# Antibody mutations against an ArsR/SmtB family transcription factor

The target is an ArsR/SmtB family transcription factor from Actinomycetes.

Target sequence: MDRSTAKIFEALGDPVRRFILELVAADEQPAGAVVAAVQQRAPISQPGVSQQRKVLRGAGLVSVRAEGPRRLVARDPPGVDAARA

Starting antibody Fv, numbered sequentially along each chain: VH: DVQLQESGPSLVKPSQTLSLTCSVTGDSISSNRNSWIRKFPGNRLEYMGYVRSDGNTLYNPSLKSRISITRDTSKNQYYLDLNSVTTEDTATYYCANSRRRYWGQGTLVTVSA VL: DIVLTQSPATLSVTPGNSVSLSCRASQSVIIILHWYQQKSHESPRLLIKFASTLESGIPSRFSGSGSGTDFTLSINSVETEDFGMYFCQQSFVFPFTFGGGTKLEIK

Backbone model:
């Protein structure tokens, strides 16, 4: 298992991170909606949700883009999706 | 402009495999989640599933054993195969780019003996 | 699966009047609810995303509101081009689901 693959498996070890990936799997979602959805299911602060998203982004599993005043979170494929960043 | 166009047979016999192609112009399918959606007679819409940029798929559980969504990035096309069809699979089939909310024009597929 | 229930099934309106269409979800979808218009022999057209955000190119007489389980599409001063089917769709929990639709027709 190479280091990129190990980083992905580590990122997927957390239930909150897996839930975030499910939320953004087929469609991008506003960052605020991701926070709200996670907080419905877990006792986690907004900074805590943002930290989980940063772990996913660092593993190449999500991307964030700006659209006007909104930040939209989307699922990225592992290791191959650099053109989307 | 992004355009999606469905193609394939309009008539399929029961127990056969329904096979459709979505041809995409104006954007790369590699940058998008590429979906299939169908509309039954009576205006009920069903999200069938998609193929992601990395080639992985997610299928509606109601179809999981019968559905396959694949792609050919060199042709900028993606495909639907629905096995073992019945008359209940008669519908208008749409391909869609979920991020950009673009839809093809739809193609009516009738399953009839 | 999250069931989306739209009401009314049919809504008759004289052009120039305003209407509201309801979509209710069987469980909370936060704001991850979208509205589409579909006219005869056309594909669906996205109108509203994330409950209240107007899609680019859609007339400002369309608006959306609601959160959780209760959502509304409003059309101020209906125009003849607005007649057709309207569907809500949730993309919060897979499988994504659509409402049964509301037909907007001329009175």
């Amino acid at each position: 298992m190479d280091r990129s693959t190990a980083k992905i498996f580590e990122a997927l070890g957390d239930p909150v991170r897996r839930f975030i990936l499910e939320l953004v799997a087929a469609d991008e979602q506003p960052a605020g909606a991701v926070v709200a959805a996670v907080q419905q299911r877990a006792p986690i602060s907004q900074p805590g949700v943002s930290q989980q998203r940063k772990v996913l982004r660092g593993a190449g599993l999500v991307s964030v883009r700006a659209e006007g005043p909104r930040r939209l979170v989307a699922r990225d494929p592992p290791g191959v999706d650099a053109a989307r960043a | 402009d992004v355009q999606l166009q469905e193609s394939g047979p309009s008539l399929v016999k029961p127990s056969q495999t329904l096979s459709l192609t979505c041809s995409v112009t104006g954007d790369s399918i590699s940058s998008n989640r590429n979906s299939w959606i169908r509309k039954f007679p009576g205006n009920r819409l069903e999200y069938m599933g998609y193929v992601r940029s990395d080639g992985n798929t997610l299928y509606n559980p109601s179809l999981k054993s019968r559905i396959s969504i694949t792609r050919d990035t060199s042709k900028n096309q993606y495909y639907l195969d629905l096995n073992s069809v019945t008359t209940e699979d008669t519908a208008t089939y749409y391909c869609a780019n979920s991020r950009r909310r673009y839809w093809g024009q739809g193609t009516l597929v009738t399953v009839s003996a | 699966d999250i069931v989306l229930t739209q009401s009314p099934a049919t809504l008759s309106v004289t052009p120039g009047n305003s209407v509201s269409l309801s979509c209710r979800a069987s469980q909370s979808v936060i704001i991850i609810l979208h509205w589409y218009q579909q006219k005869s022999h056309e594909s669906p057209r996205l109108l509203i995303k994330f409950a209240s955000t107007l899609e680019s190119g859609i007339p400002s007489r369309f608006s959306g509101s609601g959160s959780g389980t209760d959502f509304t599409l409003s059309i101020n001063s209906v125009e003849t081009e607005d007649f057709g089917m309207y569907f809500c769709q949730q993309s919060f929990v897979f499988p994504f689901t659509f409402g049964g639709g509301t037909k907007l027709e001329i009175k």

All structures and binding effects described here were computed, not measured.

## 1. Heavy R33E and R99D

Predicted affinity decreased with heavy R33E and R99D. In the starting template, heavy Arg33 (CDR-H1) hydrogen-bonded to the backbone of target Val24 and Ala25, while heavy Arg99 (CDR-H3) sat near the like-charged target Arg65. The variant could not be placed reliably. Two new acids may have been poorly suited to a surface carrying target Asp27 and Glu28.

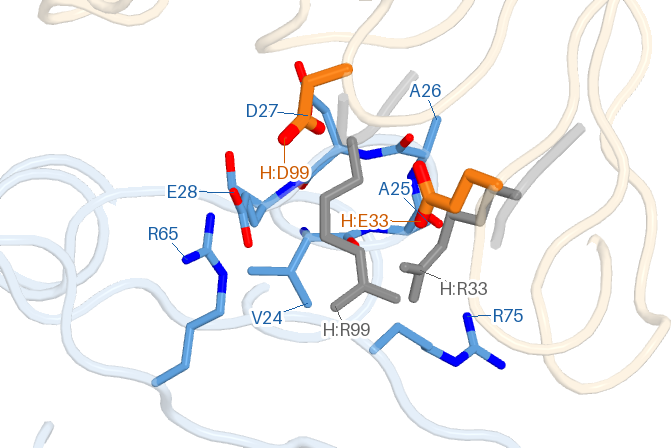
Heavy R33E and R99D overlaid on the earlier pose near target Val24, Ala25 and Arg65, with old side chains gray, new ones orange and target residues blue. In every panel, a dashed line is a polar contact in that particular model; a bond that most other predictions lack is treated as absent in the text.

## 2. Heavy R33W and light I30Q

Heavy R33W with light I30Q left predicted binding essentially unchanged. Heavy Trp33 gave up the backbone hydrogen bonds and lay against target Ala26, Asp27 and Ala74. In CDR-L1, light Gln30 exchanged isoleucine's packing against target Ala36, Ala37 and Gln40 for a hydrogen bond to Gln40. Gains and losses may have balanced, and the template stayed.

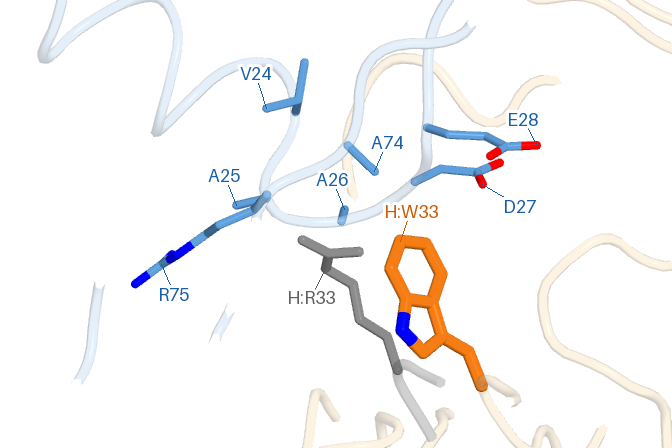
Heavy R33W beside target Ala26, Asp27 and Ala74.

## 3. Heavy S53A and light F96Y

The pairing of heavy S53A and light F96Y was computed to be unfavorable. Heavy Ser53 (CDR-H2) had only grazed target Pro77, whereas light Phe96 (CDR-L3) rested on target Ala26. Tyrosine's added hydroxyl might fit poorly against that small nonpolar residue, but no dependable pose emerged to support the idea.

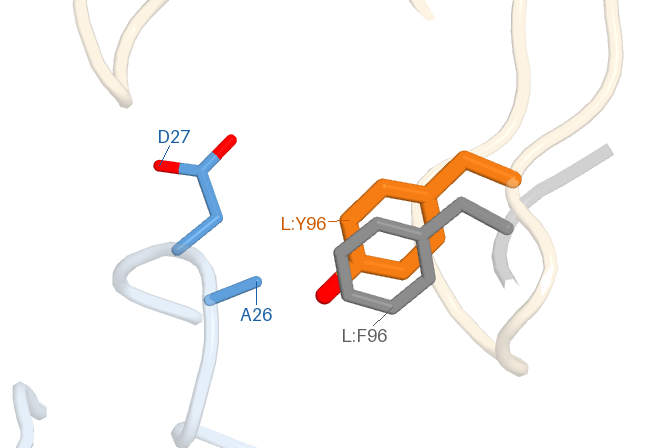
Light F96Y near target Ala26 and Asp27.

## 4. Heavy S98A and light I30R

Predicted binding was reduced by heavy S98A and light I30R. Heavy Ser98 (CDR-H3) had made little contact with target Asp27. Light Arg30 introduced a long, charged side chain where isoleucine had covered the alanines of a target helix. That mismatch is a plausible cause, although the variant's position was uncertain.

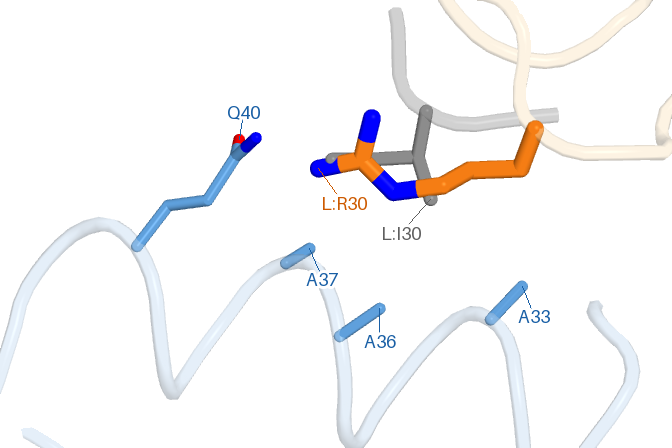
Light I30R by target Ala33, Ala36, Ala37 and Gln40.

## 5. Heavy S31G and S53V

With heavy S31G and S53V, the modelled interaction got weaker. Heavy Ser31 (CDR-H1) had no consistent target contact, and heavy Ser53 only brushed target Pro77. The variant had no reliable pose, and these sparse contacts do not explain the decline.

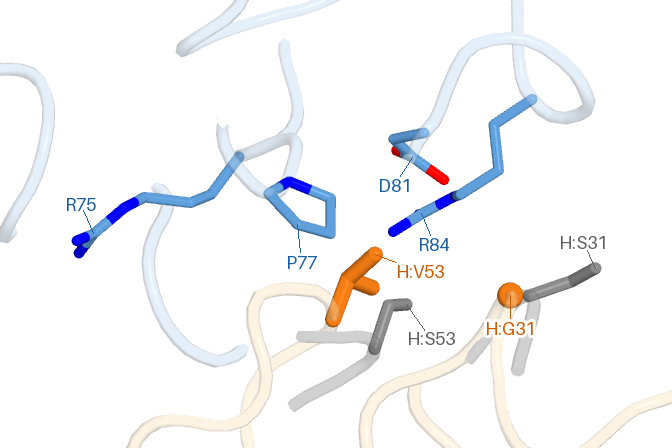
Heavy S31G and S53V overlaid on the earlier pose near target Arg75 and Pro77.

## 6. Light S52N and S91T

Predicted affinity was much higher with light S52N and S91T, and this variant became the template. In CDR-L2, light Asn52 hydrogen-bonded to target Arg70, which serine had scarcely reached. In CDR-L3, light Thr91 kept the backbone hydrogen bond to target Gln29 while adding a methyl group. Heavy Arg52 also lost its close approach to the like-charged target Arg75. Asparagine's longer reach and a better-seated CDR-L3 could both have helped, but neither mutation was tested alone.

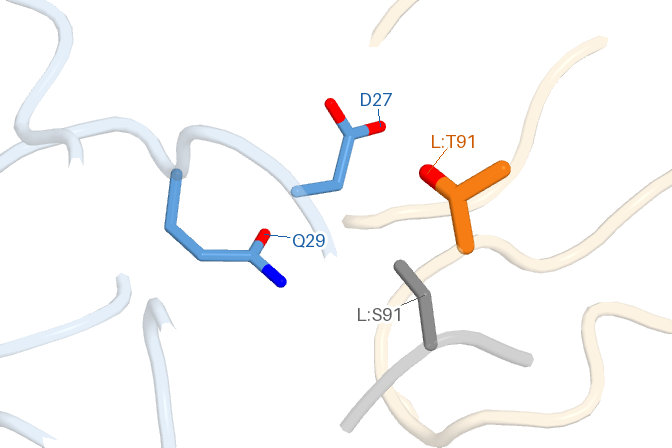
Light S91T beside target Asp27 and Gln29.

## 7. Light F92L and V93L

Light F92L and V93L, both in CDR-L3, lowered predicted affinity. Light Phe92 had packed against target Leu23 and Ala37. The smaller leucine lost that packing and made a backbone hydrogen bond to target Gln29. Light Leu93, like the valine before it, found no lasting contact, so it apparently offered little compensation in this variant.

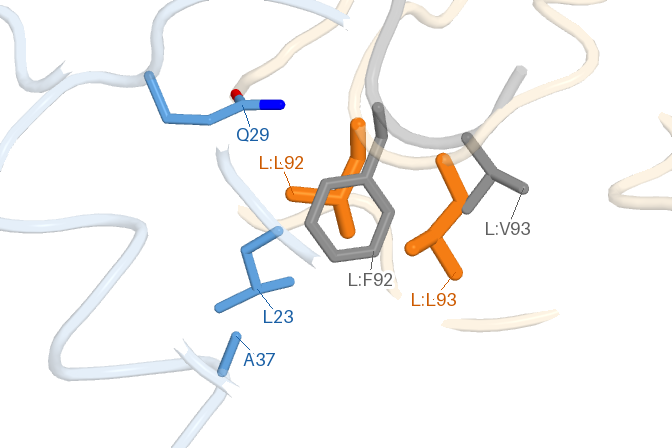
Light F92L and V93L near target Leu23, Gln29 and Ala37.

## 8. Heavy S53G and light T53E

Predicted binding improved with heavy S53G and light T53E, and both were carried forward. Light Thr53 (CDR-L2) had hydrogen-bonded to target Arg70. Glutamate formed a salt bridge with it and also lay against target Pro69. Heavy position 53 had no persistent contact before or after. Charge pairing is the more visible explanation, though glycine may have contributed, and a salt bridge between heavy Arg100 and target Asp27 was lost.

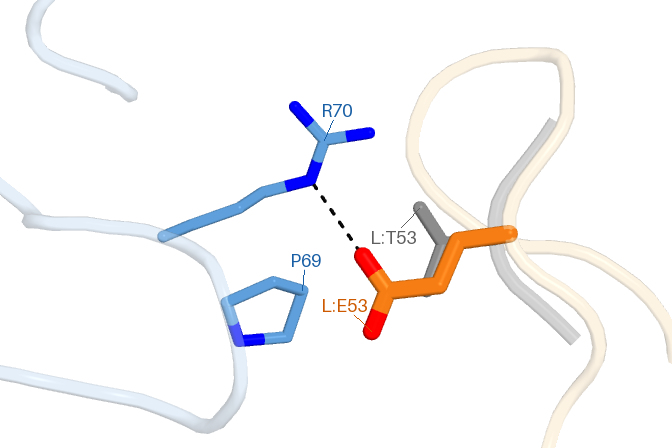
Light T53E with target Pro69 and Arg70.

## 9. Heavy R52S and light F92L

Heavy R52S combined with light F92L was computed to be unfavorable. Heavy Arg52 (CDR-H2) had rested on target Pro77, a contact the short serine did not maintain. Light Leu92 only skimmed target Leu23 and Gln29, where phenylalanine had supplied packing and a backbone hydrogen bond, respectively. Shrinking both side chains probably left too little contact.

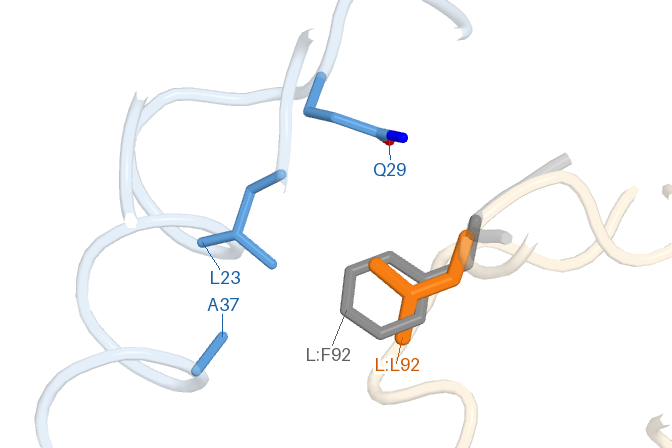
Light F92L facing target Leu23, Gln29 and Ala37.

## 10. Light E53T and F92L

The modelled interaction weakened with light E53T and F92L. Restoring light Thr53 replaced the salt bridge to target Arg70 with a hydrogen bond and removed the packing on target Pro69. Light Leu92 again made only marginal contact with target Leu23 and Gln29. Heavy Arg100 regained its salt bridge to target Asp27, which apparently did not offset these losses.

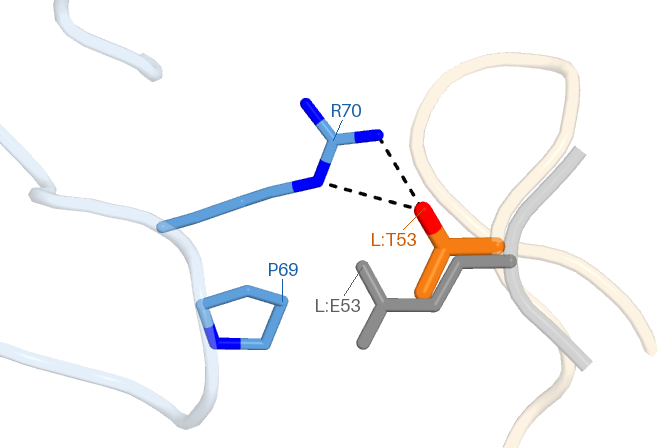
Light E53T next to target Pro69 and Arg70.

## 11. Light E53T and F96P

Predicted affinity stayed about level with light E53T and F96P, so the template was retained. The salt bridge to target Arg70 again became a hydrogen bond. Light Pro96 hardly reached target Ala26, whereas phenylalanine had covered both Ala26 and Asp27. Heavy Arg33 shifted its hydrogen bonding from the backbone of target Ala26 to that of Val24 and Ala25. Either this rearrangement compensated, or the lost contacts mattered little.

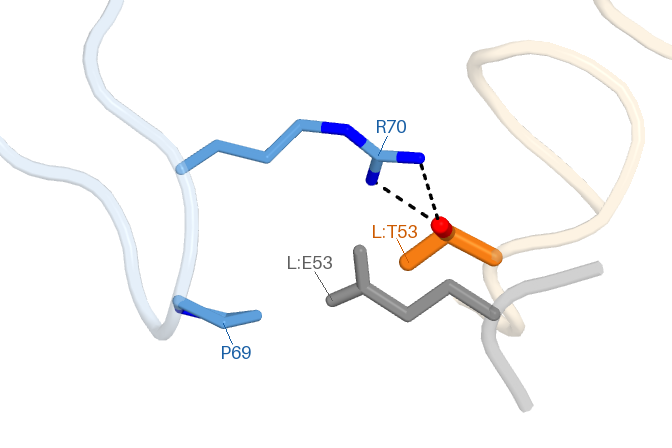
Light E53T alongside target Pro69 and Arg70.

## 12. Heavy T57L and light F50E

Predicted affinity decreased sharply with heavy T57L and light F50E. Heavy position 57 (CDR-H2) had no regular target contact in either form. Light Phe50 (CDR-L2) had packed against target Pro30, Arg70 and Leu72, while glutamate merely brushed target Gln29, Pro30 and Ala33. Replacing an aromatic ring with a charge on this largely nonpolar patch is the likely cause, despite new polar contacts from heavy Arg99 and Arg100.

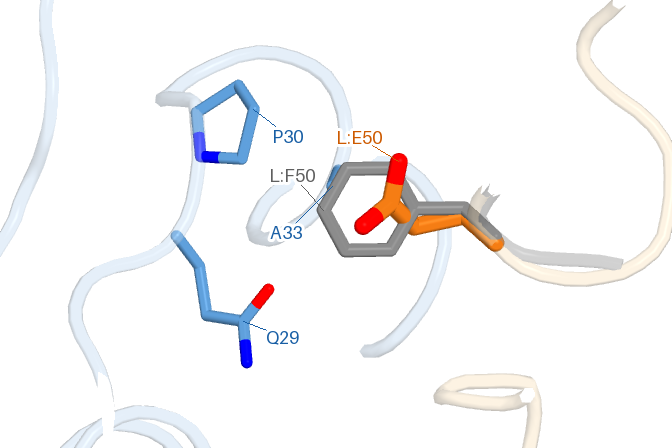
Light F50E near target Gln29, Pro30 and Ala33, with the old binder overlaid on the new pose.

## 13. Heavy T57A and light T91G

Heavy T57A and light T91G reduced predicted binding. Heavy position 57 again made no sustained contact, and light Gly91 preserved the backbone hydrogen bond to target Gln29. Elsewhere, contacts were reshuffled, and heavy Tyr50 lost its hydrogen bond to the backbone of target Ala26. Glycine may have loosened CDR-L3, but the contacts give no clear answer.

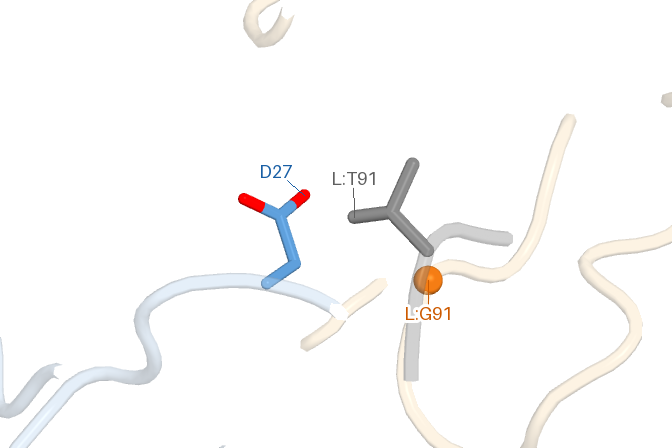
Light T91G beside target Asp27.

## 14. Light V93L and F96L

Predicted affinity increased with light V93L and F96L, making this the new template. Light Leu93 packed against target Glu22 and Leu23, which valine had not reached. Light Leu96 kept the contact with target Ala26 but released Asp27. Heavy Leu58 gained packing on target Ala25 and light Ser28 hydrogen-bonded to target Gln40, while heavy Tyr50 lost its contacts with target Ala26. Light Leu93 had found no partner in variant 7, so its fit may depend on keeping light Phe92 or on a smaller residue at light position 96.

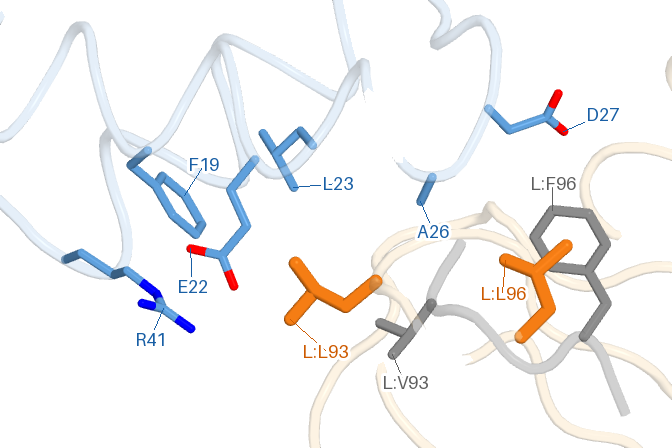
Light V93L and F96L near target Glu22, Leu23 and Ala26.

## 15. Heavy N56S and light F92L

Heavy N56S with light F92L left predicted binding about the same, and neither was kept. Heavy Ser56 (CDR-H2) lost a faint contact with target Pro77. Light Leu92 gave up target Ala37 but retained both the packing on target Leu23 and the backbone hydrogen bond to target Gln29. The remodelled CDR-L3 may have accommodated leucine better than earlier templates did.

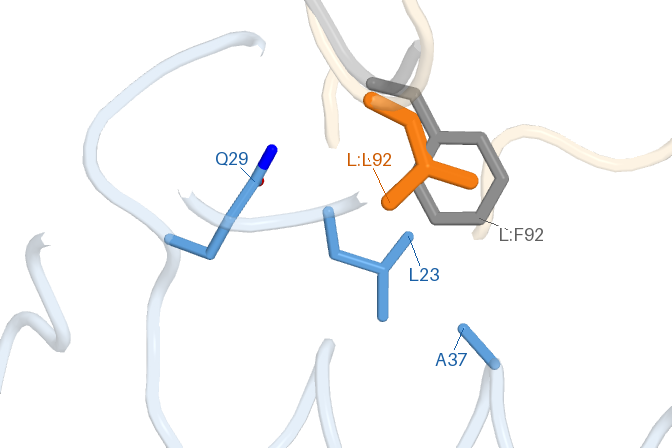
Light F92L among target Leu23, Gln29 and Ala37.

## What the predictions favor

Variant 14 was the best design, with a confidently modelled interface and much higher predicted affinity than the start. It carried heavy S53G and light S52N, S91T, T53E, V93L and F96L.

Final sequence: VH: DVQLQESGPSLVKPSQTLSLTCSVTGDSISSNRNSWIRKFPGNRLEYMGYVRGDGNTLYNPSLKSRISITRDTSKNQYYLDLNSVTTEDTATYYCANSRRRYWGQGTLVTVSA VL: DIVLTQSPATLSVTPGNSVSLSCRASQSVIIILHWYQQKSHESPRLLIKFANELESGIPSRFSGSGSGTDFTLSINSVETEDFGMYFCQQTFLFPLTFGGGTKLEIK

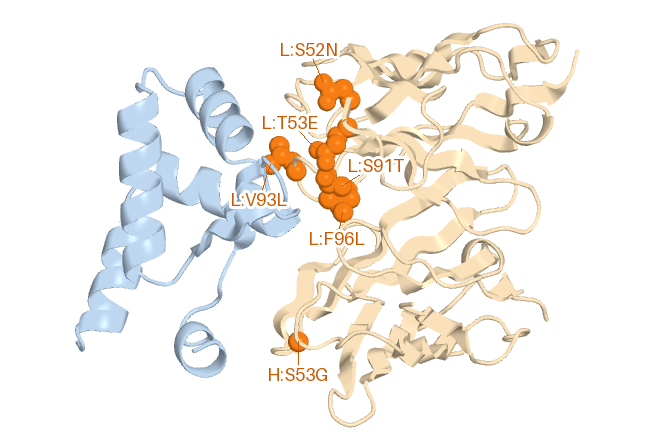
The final complex, with the target pale blue, the binder pale orange and side chains that differ from the start as orange spheres.

The predictions favor nonpolar coverage from the light chain: Phe50 on target Pro30 and Leu72, Ile30 and Ile32 along the alanine-rich target helix, Phe92 and Leu93 on target Leu23, and Phe94 and Leu96 on target Ala26. Light Thr91 adds hydrogen bonds to target Asp27 and Gln29. Light Asn52 arrived with the large predicted gain, but its hydrogen bond was not among the final contacts.

Complementary charges accompany that packing. Light Glu53 pairs with target Arg70 and light Lys49 with target Glu67. Heavy Arg99 meets target Glu28 and Glu67, and heavy Arg100 meets target Asp27. Heavy Arg33, Tyr50 and Arg52 hydrogen-bond to the target backbone.

Because mutations came in pairs, the warnings are inferences. The predictions argue most strongly against an acid at light position 50. They also discourage arginine at light 30, tyrosine at light 96, glycine at light 91, and acids at heavy 33 and 99 together. Leucine at light 92 was tolerated only in the final template, so phenylalanine remains the safer choice there.